User: The target is a MarR family transcriptional regulator from Mesorhizobium.

Target sequence: MPLSREEPPKKPPLIGALLRVPAMAIHRKLIRDLRASGFEDLSPPHMAVIQYPGPDGLRPSALAERAAMSKQAMNQLLKTLEAMGYITRSAAPDESGGTVVHFTDRGRAAYQKMADILLDVEREWAQELGQKRFTELKTLLGDLWDTPLIR

Starting minibinder: MSKKDKEFVEKATKLAKELAAAMRDDGAEEYLLYFIEQVAQGNISKKQLIDILLFLAKAFEGNYKSSGEYDKEVEKRFKEFFDYLKKVKAE

Predicted complex (target, then binder):
Amino acid sequence: MPLSREEPPKKPPLIGALLRVPAMAIHRKLIRDLRASGFEDLSPPHMAVIQYPGPDGLRPSALAERAAMSKQAMNQLLKTLEAMGYITRSAAPDESGGTVVHFTDRGRAAYQKMADILLDVEREWAQELGQKRFTELKTLLGDLWDTPLIR
Amino acid sequence: MSKKDKEFVEKATKLAKELAAAMRDDGAEEYLLYFIEQVAQGNISKKQLIDILLFLAKAFEGNYKSSGEYDKEVEKRFKEFFDYLKKVKAE
Repeated sequence: MPLSREEPPKKPPLIGALLRVPAMAIHRKLIRDLRASGFEDLSPPHMAVIQYPGPDGLRPSALAERAAMSKQAMNQLLKTLEAMGYITRSAAPDESGGTVVHFTDRGRAAYQKMADILLDVEREWAQELGQKRFTELKTLLGDLWDTPLIR
Repeated sequence: MSKKDKEFVEKATKLAKELAAAMRDDGAEEYLLYFIEQVAQGNISKKQLIDILLFLAKAFEGNYKSSGEYDKEVEKRFKEFFDYLKKVKAE
């Protein structure tokens, strides 16, 4: 069945779609531009590990929880990212005998490139919306971030 | 891969593409296909893949519902995906 048999949504999107659709566009740009910058082996699931705030010092279970992903799916992602040279695992420094994840130099380079790409997105959106309106958008999102509604 | 495994991968791929198209979510498509391809590469078993896909589809469904939109076509595609995976898991 074709996706677009129906007309586009007839009513205005609610806040969930207003946030999700631009976020998906950002993620597509991140993957496309990361690949073009020499990180050609990355796929969208890998972003769950590599994206802000990164994996450094976290256990696989914490990464799975953060990503809202099963431990099994996260373990597969970590195995692949390790084989591709983006992360390493080492013994936890303290008590438990488990492992923690860290970026390699390549992983850190990809993470830094993502920051550059996101700054480009912000510049493009500010040009489209106007700097004042874009800054207000960021401020409003940041205000929500710190509330119990998000936490 | 066995013939049955090839048929499973083919059907799961088709259903994943239909679900992602209904959601208008190219990222979800690539996400699901990444794991499906891991079976073909010998990196995970069919059993592991089914469990991963069931978990991911449930997470995507939760994300979709939290967006405040409801679309009968999207709901139908989630049901088809879940039903197929649960059927194969039970076999």

All structures and binding effects here are model predictions, so experiments might show something different.

What happens to the binder with phenylalanine in place of Tyr34 and methionine in place of Tyr64?

Reply: Tyr34, on helix 2, rests against the target's Pro45, His46 and Leu77 and hydrogen-bonds to His46 and Thr80. Tyr64, on helix 3, has no lasting contact. The mutant scores above the start and becomes the running best. Phe34 keeps those neighbours without hydrogen bonds, while Met64 grazes target Arg20, which gains a salt bridge to binder Asp25. Either edit could be responsible.

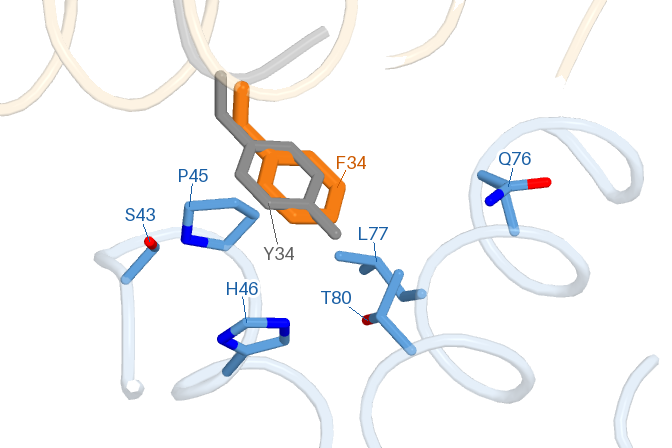
Phenylalanine in place of Tyr34 near target Pro45, His46, Leu77 and Thr80, with the old side chain gray, the new one orange and target residues blue. Only one of the repeated predictions is pictured each time, with dashes for its possible hydrogen bonds; the text goes by what most predictions agree on, which may be fewer bonds.

User: What about threonine in place of Phe55?

Reply: Phe55, on helix 3, lies against the target's loop residues Met69 and Ser70. Predicted affinity is about the same, so Phe55 stays. Threonine only brushes Ser70, suggesting that the ring's packing contributes little.

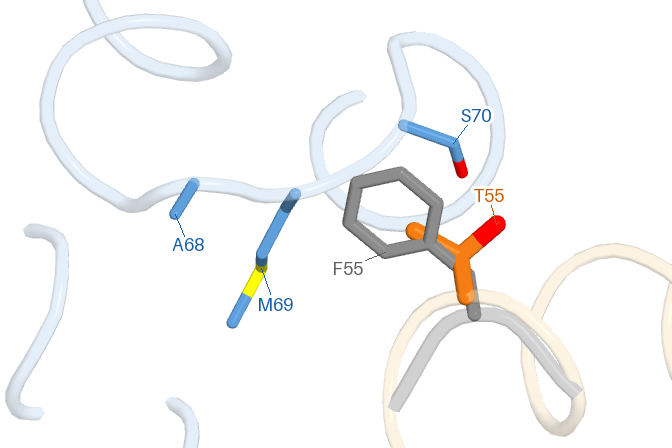
Threonine in place of Phe55, beside target Ala68, Met69 and Ser70.

User: And tyrosine in place of Phe34, with histidine in place of Phe55?

Reply: Phe34 touches target Pro45, His46, Leu77 and Thr80, and Phe55 touches Met69 and Ser70. This mutant scores about level with the running best and is not carried forward. Tyr34 hydrogen-bonds to target His46 and Gln76, and His55 keeps the loop contacts. Both sites seem to tolerate a more polar ring.

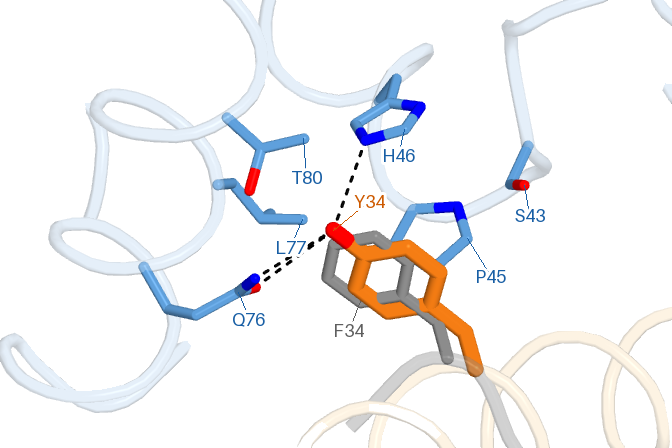
Tyrosine in place of Phe34, among target Pro45, His46, Gln76 and Leu77.

User: How about isoleucine in place of Phe55 and asparagine in place of Ser67?

Reply: Phe55 meets target Met69 and Ser70, while Ser67, further along helix 3, sits against target Gly16. The mutant scores far below the running best, with no reliable placement on the target. Asparagine may crowd the close approach to glycine, or branched isoleucine may fit poorly.

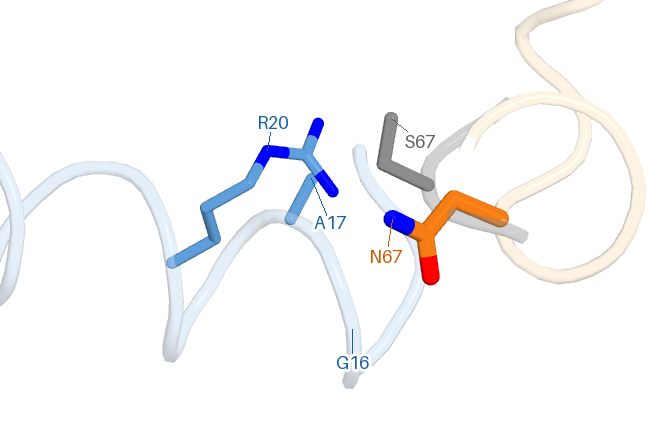
Asparagine in place of Ser67, near target Gly16, Ala17 and Arg20.

User: What do threonine in place of Tyr31 and glutamine in place of Glu69 do?

Reply: Tyr31, on helix 2, nestles against target Pro44, Pro45 and Met69. The binder's loop residue Glu69 touches target Ala17 and forms a salt bridge with Arg20. The pair is predicted to destabilize the complex greatly. The binding arrangement is uncertain, but losing both a broad ring and a charge plausibly weakens two separate patches.

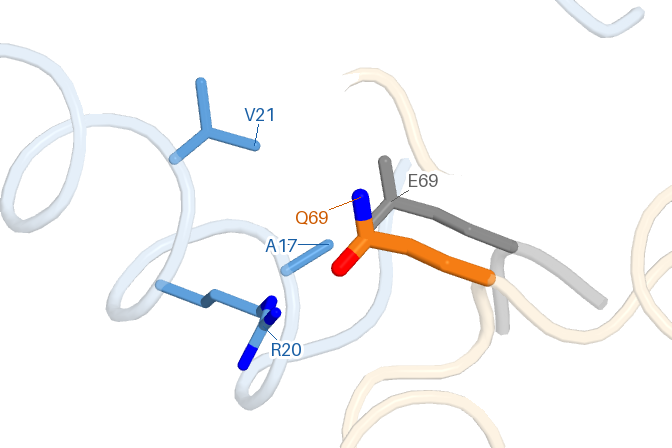
Glutamine in place of Glu69, near target Ala17, Arg20 and Val21.

User: And phenylalanine in place of Glu30?

Reply: Glu30, on helix 2, forms a salt bridge with target Arg35 and touches Pro44. Predicted affinity is far lower, and the binder cannot be placed with confidence. A bulky, uncharged ring may be unsuited to this partly polar site.

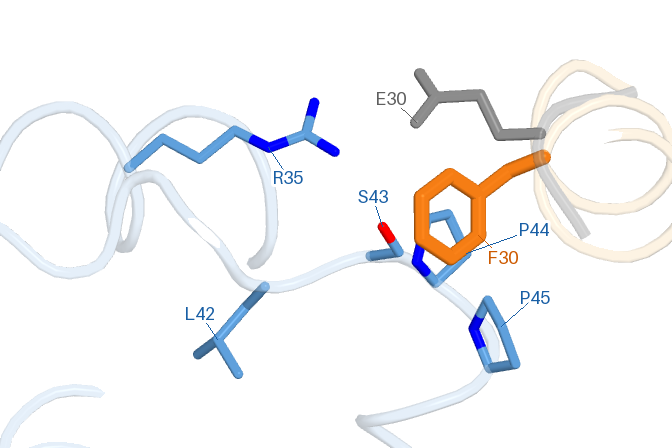
Phenylalanine in place of Glu30, overlaid on the earlier design's pose near target Arg35 and Pro44.

User: What about isoleucine in place of Glu30?

Reply: This replaces the same glutamate that meets target Arg35 and Pro44. It also scores far below the running best, again without a dependable structure. Two different hydrophobic shapes fare alike, so the position probably needs polarity or charge.

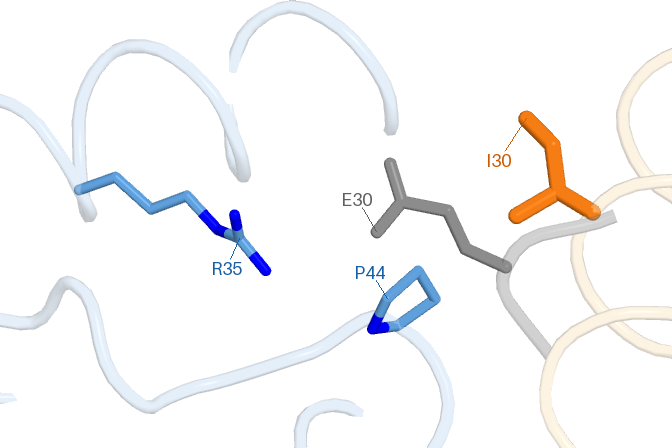
Isoleucine in place of Glu30, beside target Arg35 and Pro44.

User: How does asparagine in place of Ala59 fare?

Reply: Ala59, on helix 3, makes no consistent target contact. The edit is predicted to stabilize the complex and joins the running best. Asn59 hydrogen-bonds to the backbone of target Ala68, so its amide apparently reaches a loop partner unavailable to alanine's methyl group.

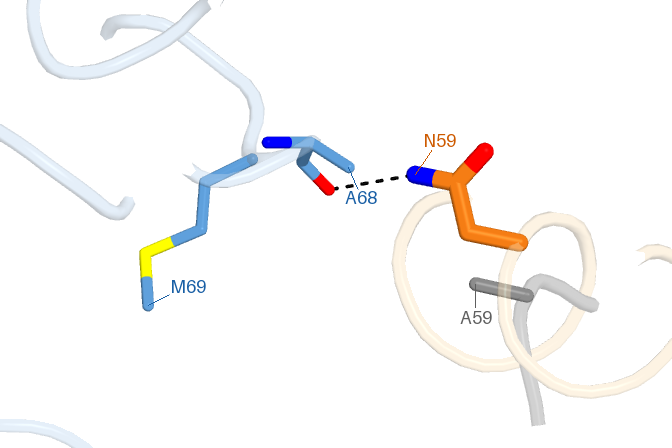
Asparagine in place of Ala59, beside target Ala68 and Met69.

User: What about arginine in place of Met64 and phenylalanine in place of Glu69?

Reply: Met64 grazes target Arg20, while Glu69 pairs with that arginine and touches Ala17. Predicted affinity is lower. Arg64 finds no steady partner, and Phe69 lies against target Pro13 and Ala17. Arg20 loses its salt bridges to binder Glu69 and Asp25, which the new packing probably cannot repay.

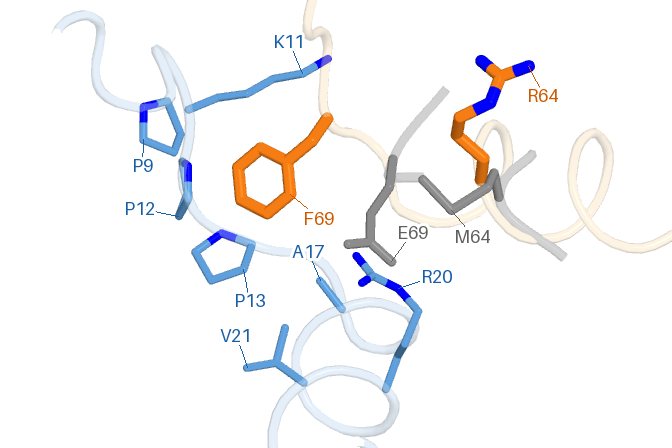
Phenylalanine in place of Glu69 and arginine in place of Met64, near target Pro13, Ala17 and Arg20.

User: And tyrosine in place of Glu29, with valine in place of Asp51?

Reply: Glu29, on helix 2, has no regular target contact, and Asp51, on helix 3, only skims target Gln72. The mutant scores far below the running best and yields no trustworthy arrangement. Those sparse contacts do not explain the drop.

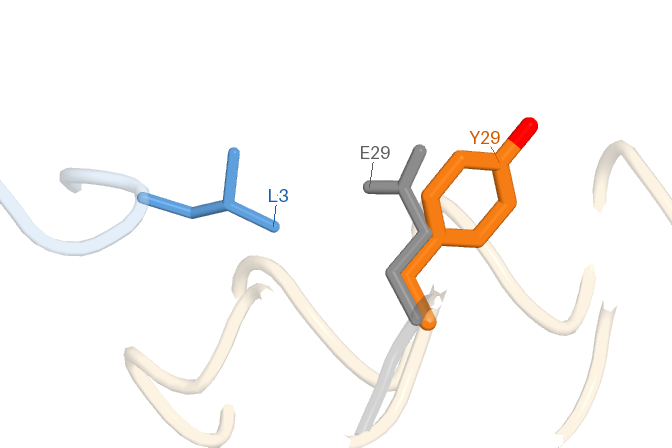
Tyrosine in place of Glu29, overlaid on the earlier design's pose near target Leu3.

User: What happens with tyrosine in place of Met64?

Reply: Met64 lightly touches target Arg20. With tyrosine restored, predicted affinity is lower. Tyr64 makes no lasting contact, and binder Asp25 loses its salt bridge to Arg20. This isolates a benefit from methionine, whose flexible chain may leave room for that bridge.

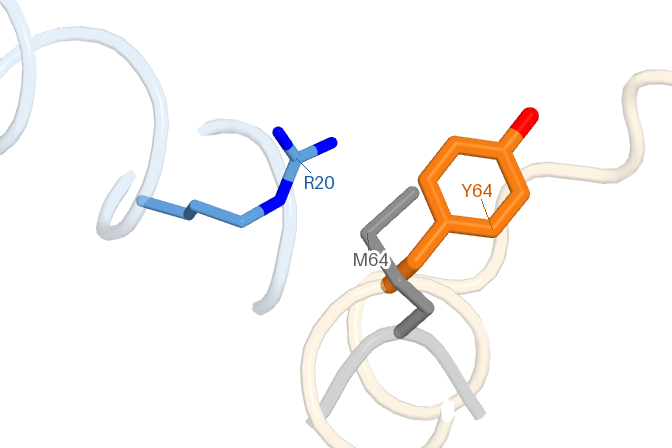
Tyrosine in place of Met64, near target Arg20.

User: How about glutamine in place of Ile52 and lysine in place of Asp71?

Reply: Ile52, on helix 3, presses against target Gln72 and Ala73, and Asp71, in a loop, forms a salt bridge with target Arg5. Together the edits are predicted to destabilize the complex. The binder shifts, with Gln52 touching target Met69 and Ala73 and hydrogen-bonding to the Ser70 backbone. Lys71 has no steady partner, and binder Asp25 parts from target Arg20. Altered packing or the charge reversal could be the cause.

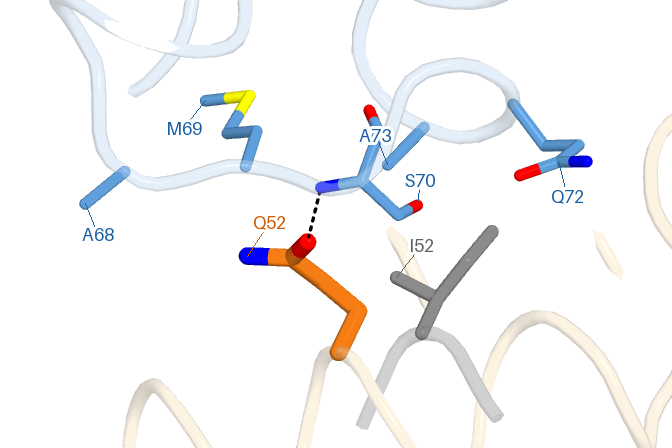
Glutamine in place of Ile52, among target Met69, Ser70, Gln72 and Ala73.

User: What about glutamate in place of Ala22 and isoleucine in place of Gly27?

Reply: Ala22, on helix 1, hydrogen-bonds through its backbone to target Arg5, and Gly27, on helix 2, just brushes target Pro44. The mutant scores far above the running best and replaces it. Glu22 forms a salt bridge with Arg5, and Ile27 settles against target His27. Binder Asp26 gains a bridge to target Arg28, while binder Glu30 loses its bridge to Arg35, so that pairing seems dispensable. Added packing and charge pairing may both help.

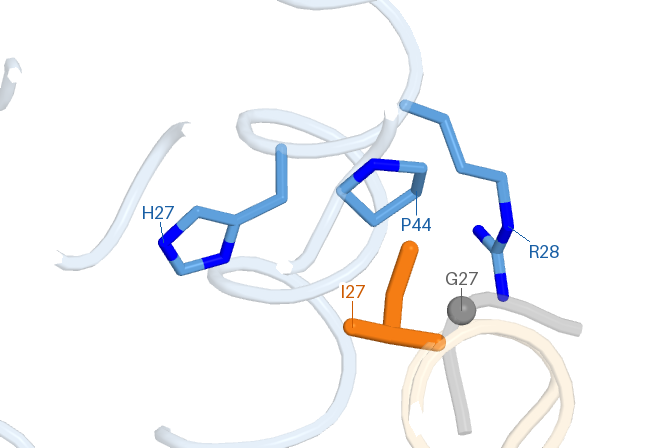
Isoleucine in place of Gly27, near target His27, Arg28 and Pro44.

User: And glutamine in place of Met23, with tryptophan in place of Ile27?

Reply: Met23, on helix 1, makes a backbone hydrogen bond to target Arg20, and Ile27 leans on target His27. Predicted affinity is far lower. Gln23 loses steady contact, although Trp27 spreads across target Met24, His27, Pro44 and Met47. Tryptophan may be too bulky, or methionine may be needed to position helix 1.

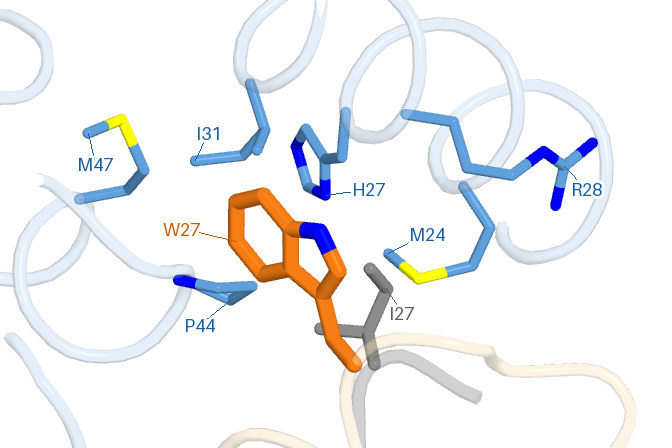
Tryptophan in place of Ile27, among target Met24, His27, Pro44 and Met47.

User: What do serine in place of Ala21 and aspartate in place of Glu22 do?

Reply: On helix 1, Ala21 has no lasting target contact and Glu22 pairs with target Arg5. Predicted affinity is essentially unchanged, and the running best stands. Neither new residue holds a contact. The Glu22 bridge therefore looks expendable, which hints, without isolating it, that Ile27 mattered more in the earlier gain.

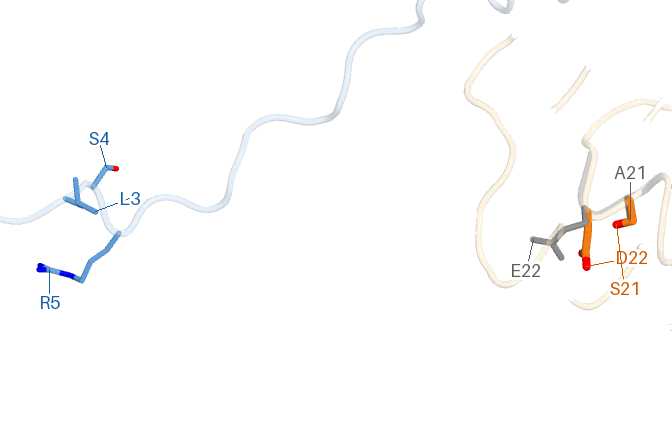
Aspartate in place of Glu22 and serine in place of Ala21, near target Leu3, Ser4 and Arg5.

User: How about glycine in place of Ala21 and leucine in place of Asn59?

Reply: Ala21 lacks a target partner, while Asn59 hydrogen-bonds to the backbone of target Ala68. This mutant scores below the running best. Gly21 also lacks a partner, and Leu59 merely grazes Ala68. The lost hydrogen bond is a likely cost, though glycine may also loosen helix 1.

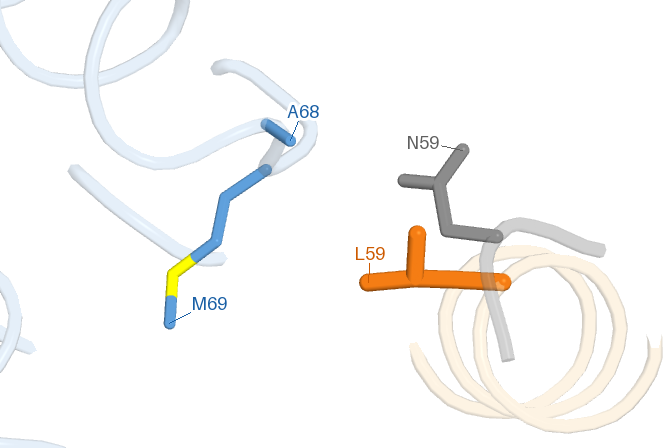
Leucine in place of Asn59, beside target Ala68 and Met69.

User: What about leucine in place of Phe55 and glutamine in place of Glu69?

Reply: Phe55 lies on target Met69 and Ser70, and binder Glu69 touches target Ala17 and pairs with Arg20. These edits are predicted to destabilize the complex greatly. Both new residues keep the same neighbours, but the salt bridge to Arg20 becomes a hydrogen bond. Since position 55 tolerates threonine, the lost charge is the likelier cause, though leucine may contribute.

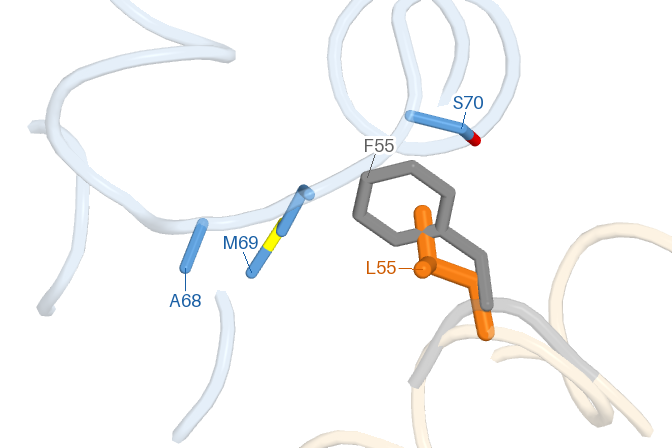
Leucine in place of Phe55, beside target Ala68, Met69 and Ser70.

User: And histidine in place of Phe55 on its own?

Reply: Phe55 again starts against target Met69 and Ser70. The mutant scores about even with the running best, which is retained. His55 preserves both contacts, suggesting that this loop accepts a polar ring as readily as a nonpolar one.

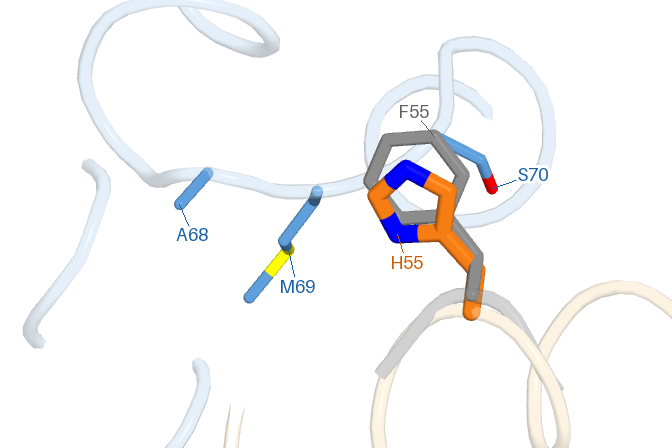
Histidine in place of Phe55, beside target Ala68, Met69 and Ser70.

User: Which design ranks highest overall?

Reply: It carries Glu22, Ile27, Phe34, Asn59 and Met64, and its predicted affinity is far higher than the start's, with a confidently modelled interface.

Its sequence: MSKKDKEFVEKATKLAKELAAEMRDDIAEEYLLFFIEQVAQGNISKKQLIDILLFLAKNFEGNMKSSGEYDKEVEKRFKEFFDYLKKVKAE

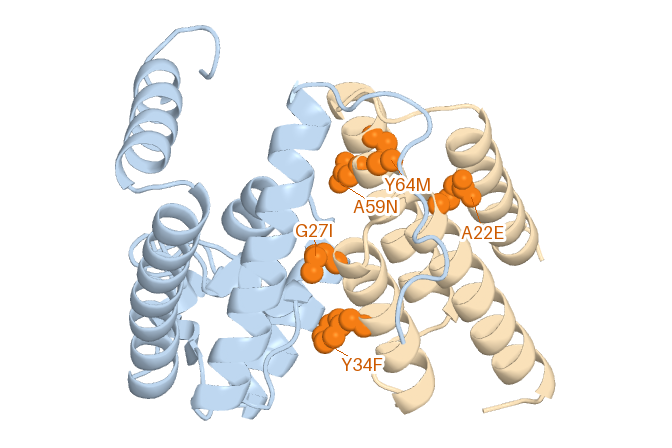
The whole final complex, with the target pale blue, the binder pale orange and side chains that differ from the start as orange spheres.

User: What does this target want from a binder?

Reply: The predictions favor a largely nonpolar centre. Binder Tyr31 and Phe34 cover the target's surface around Pro45, with tyrosine apparently acceptable at 34. Binder Phe35 and Ile52 meet target Ala73, while binder Gln38 and Ile44 engage target Gln76. Around that centre, they favor acids facing arginines: binder Asp25 and Glu69 for target Arg20, and binder Asp26 for target Arg28.

Single edits to the binder support asparagine at 59 for a hydrogen bond to the target's backbone, methionine over tyrosine at 64, and glutamate over hydrophobic residues at 30. Position 55 accepts phenylalanine, histidine or threonine.

Paired edits give less certain guidance. They favor a medium-sized hydrophobic side chain at binder position 27 and argue against tryptophan there, removing the charge at 69, shrinking Tyr31 or making Ile52 polar.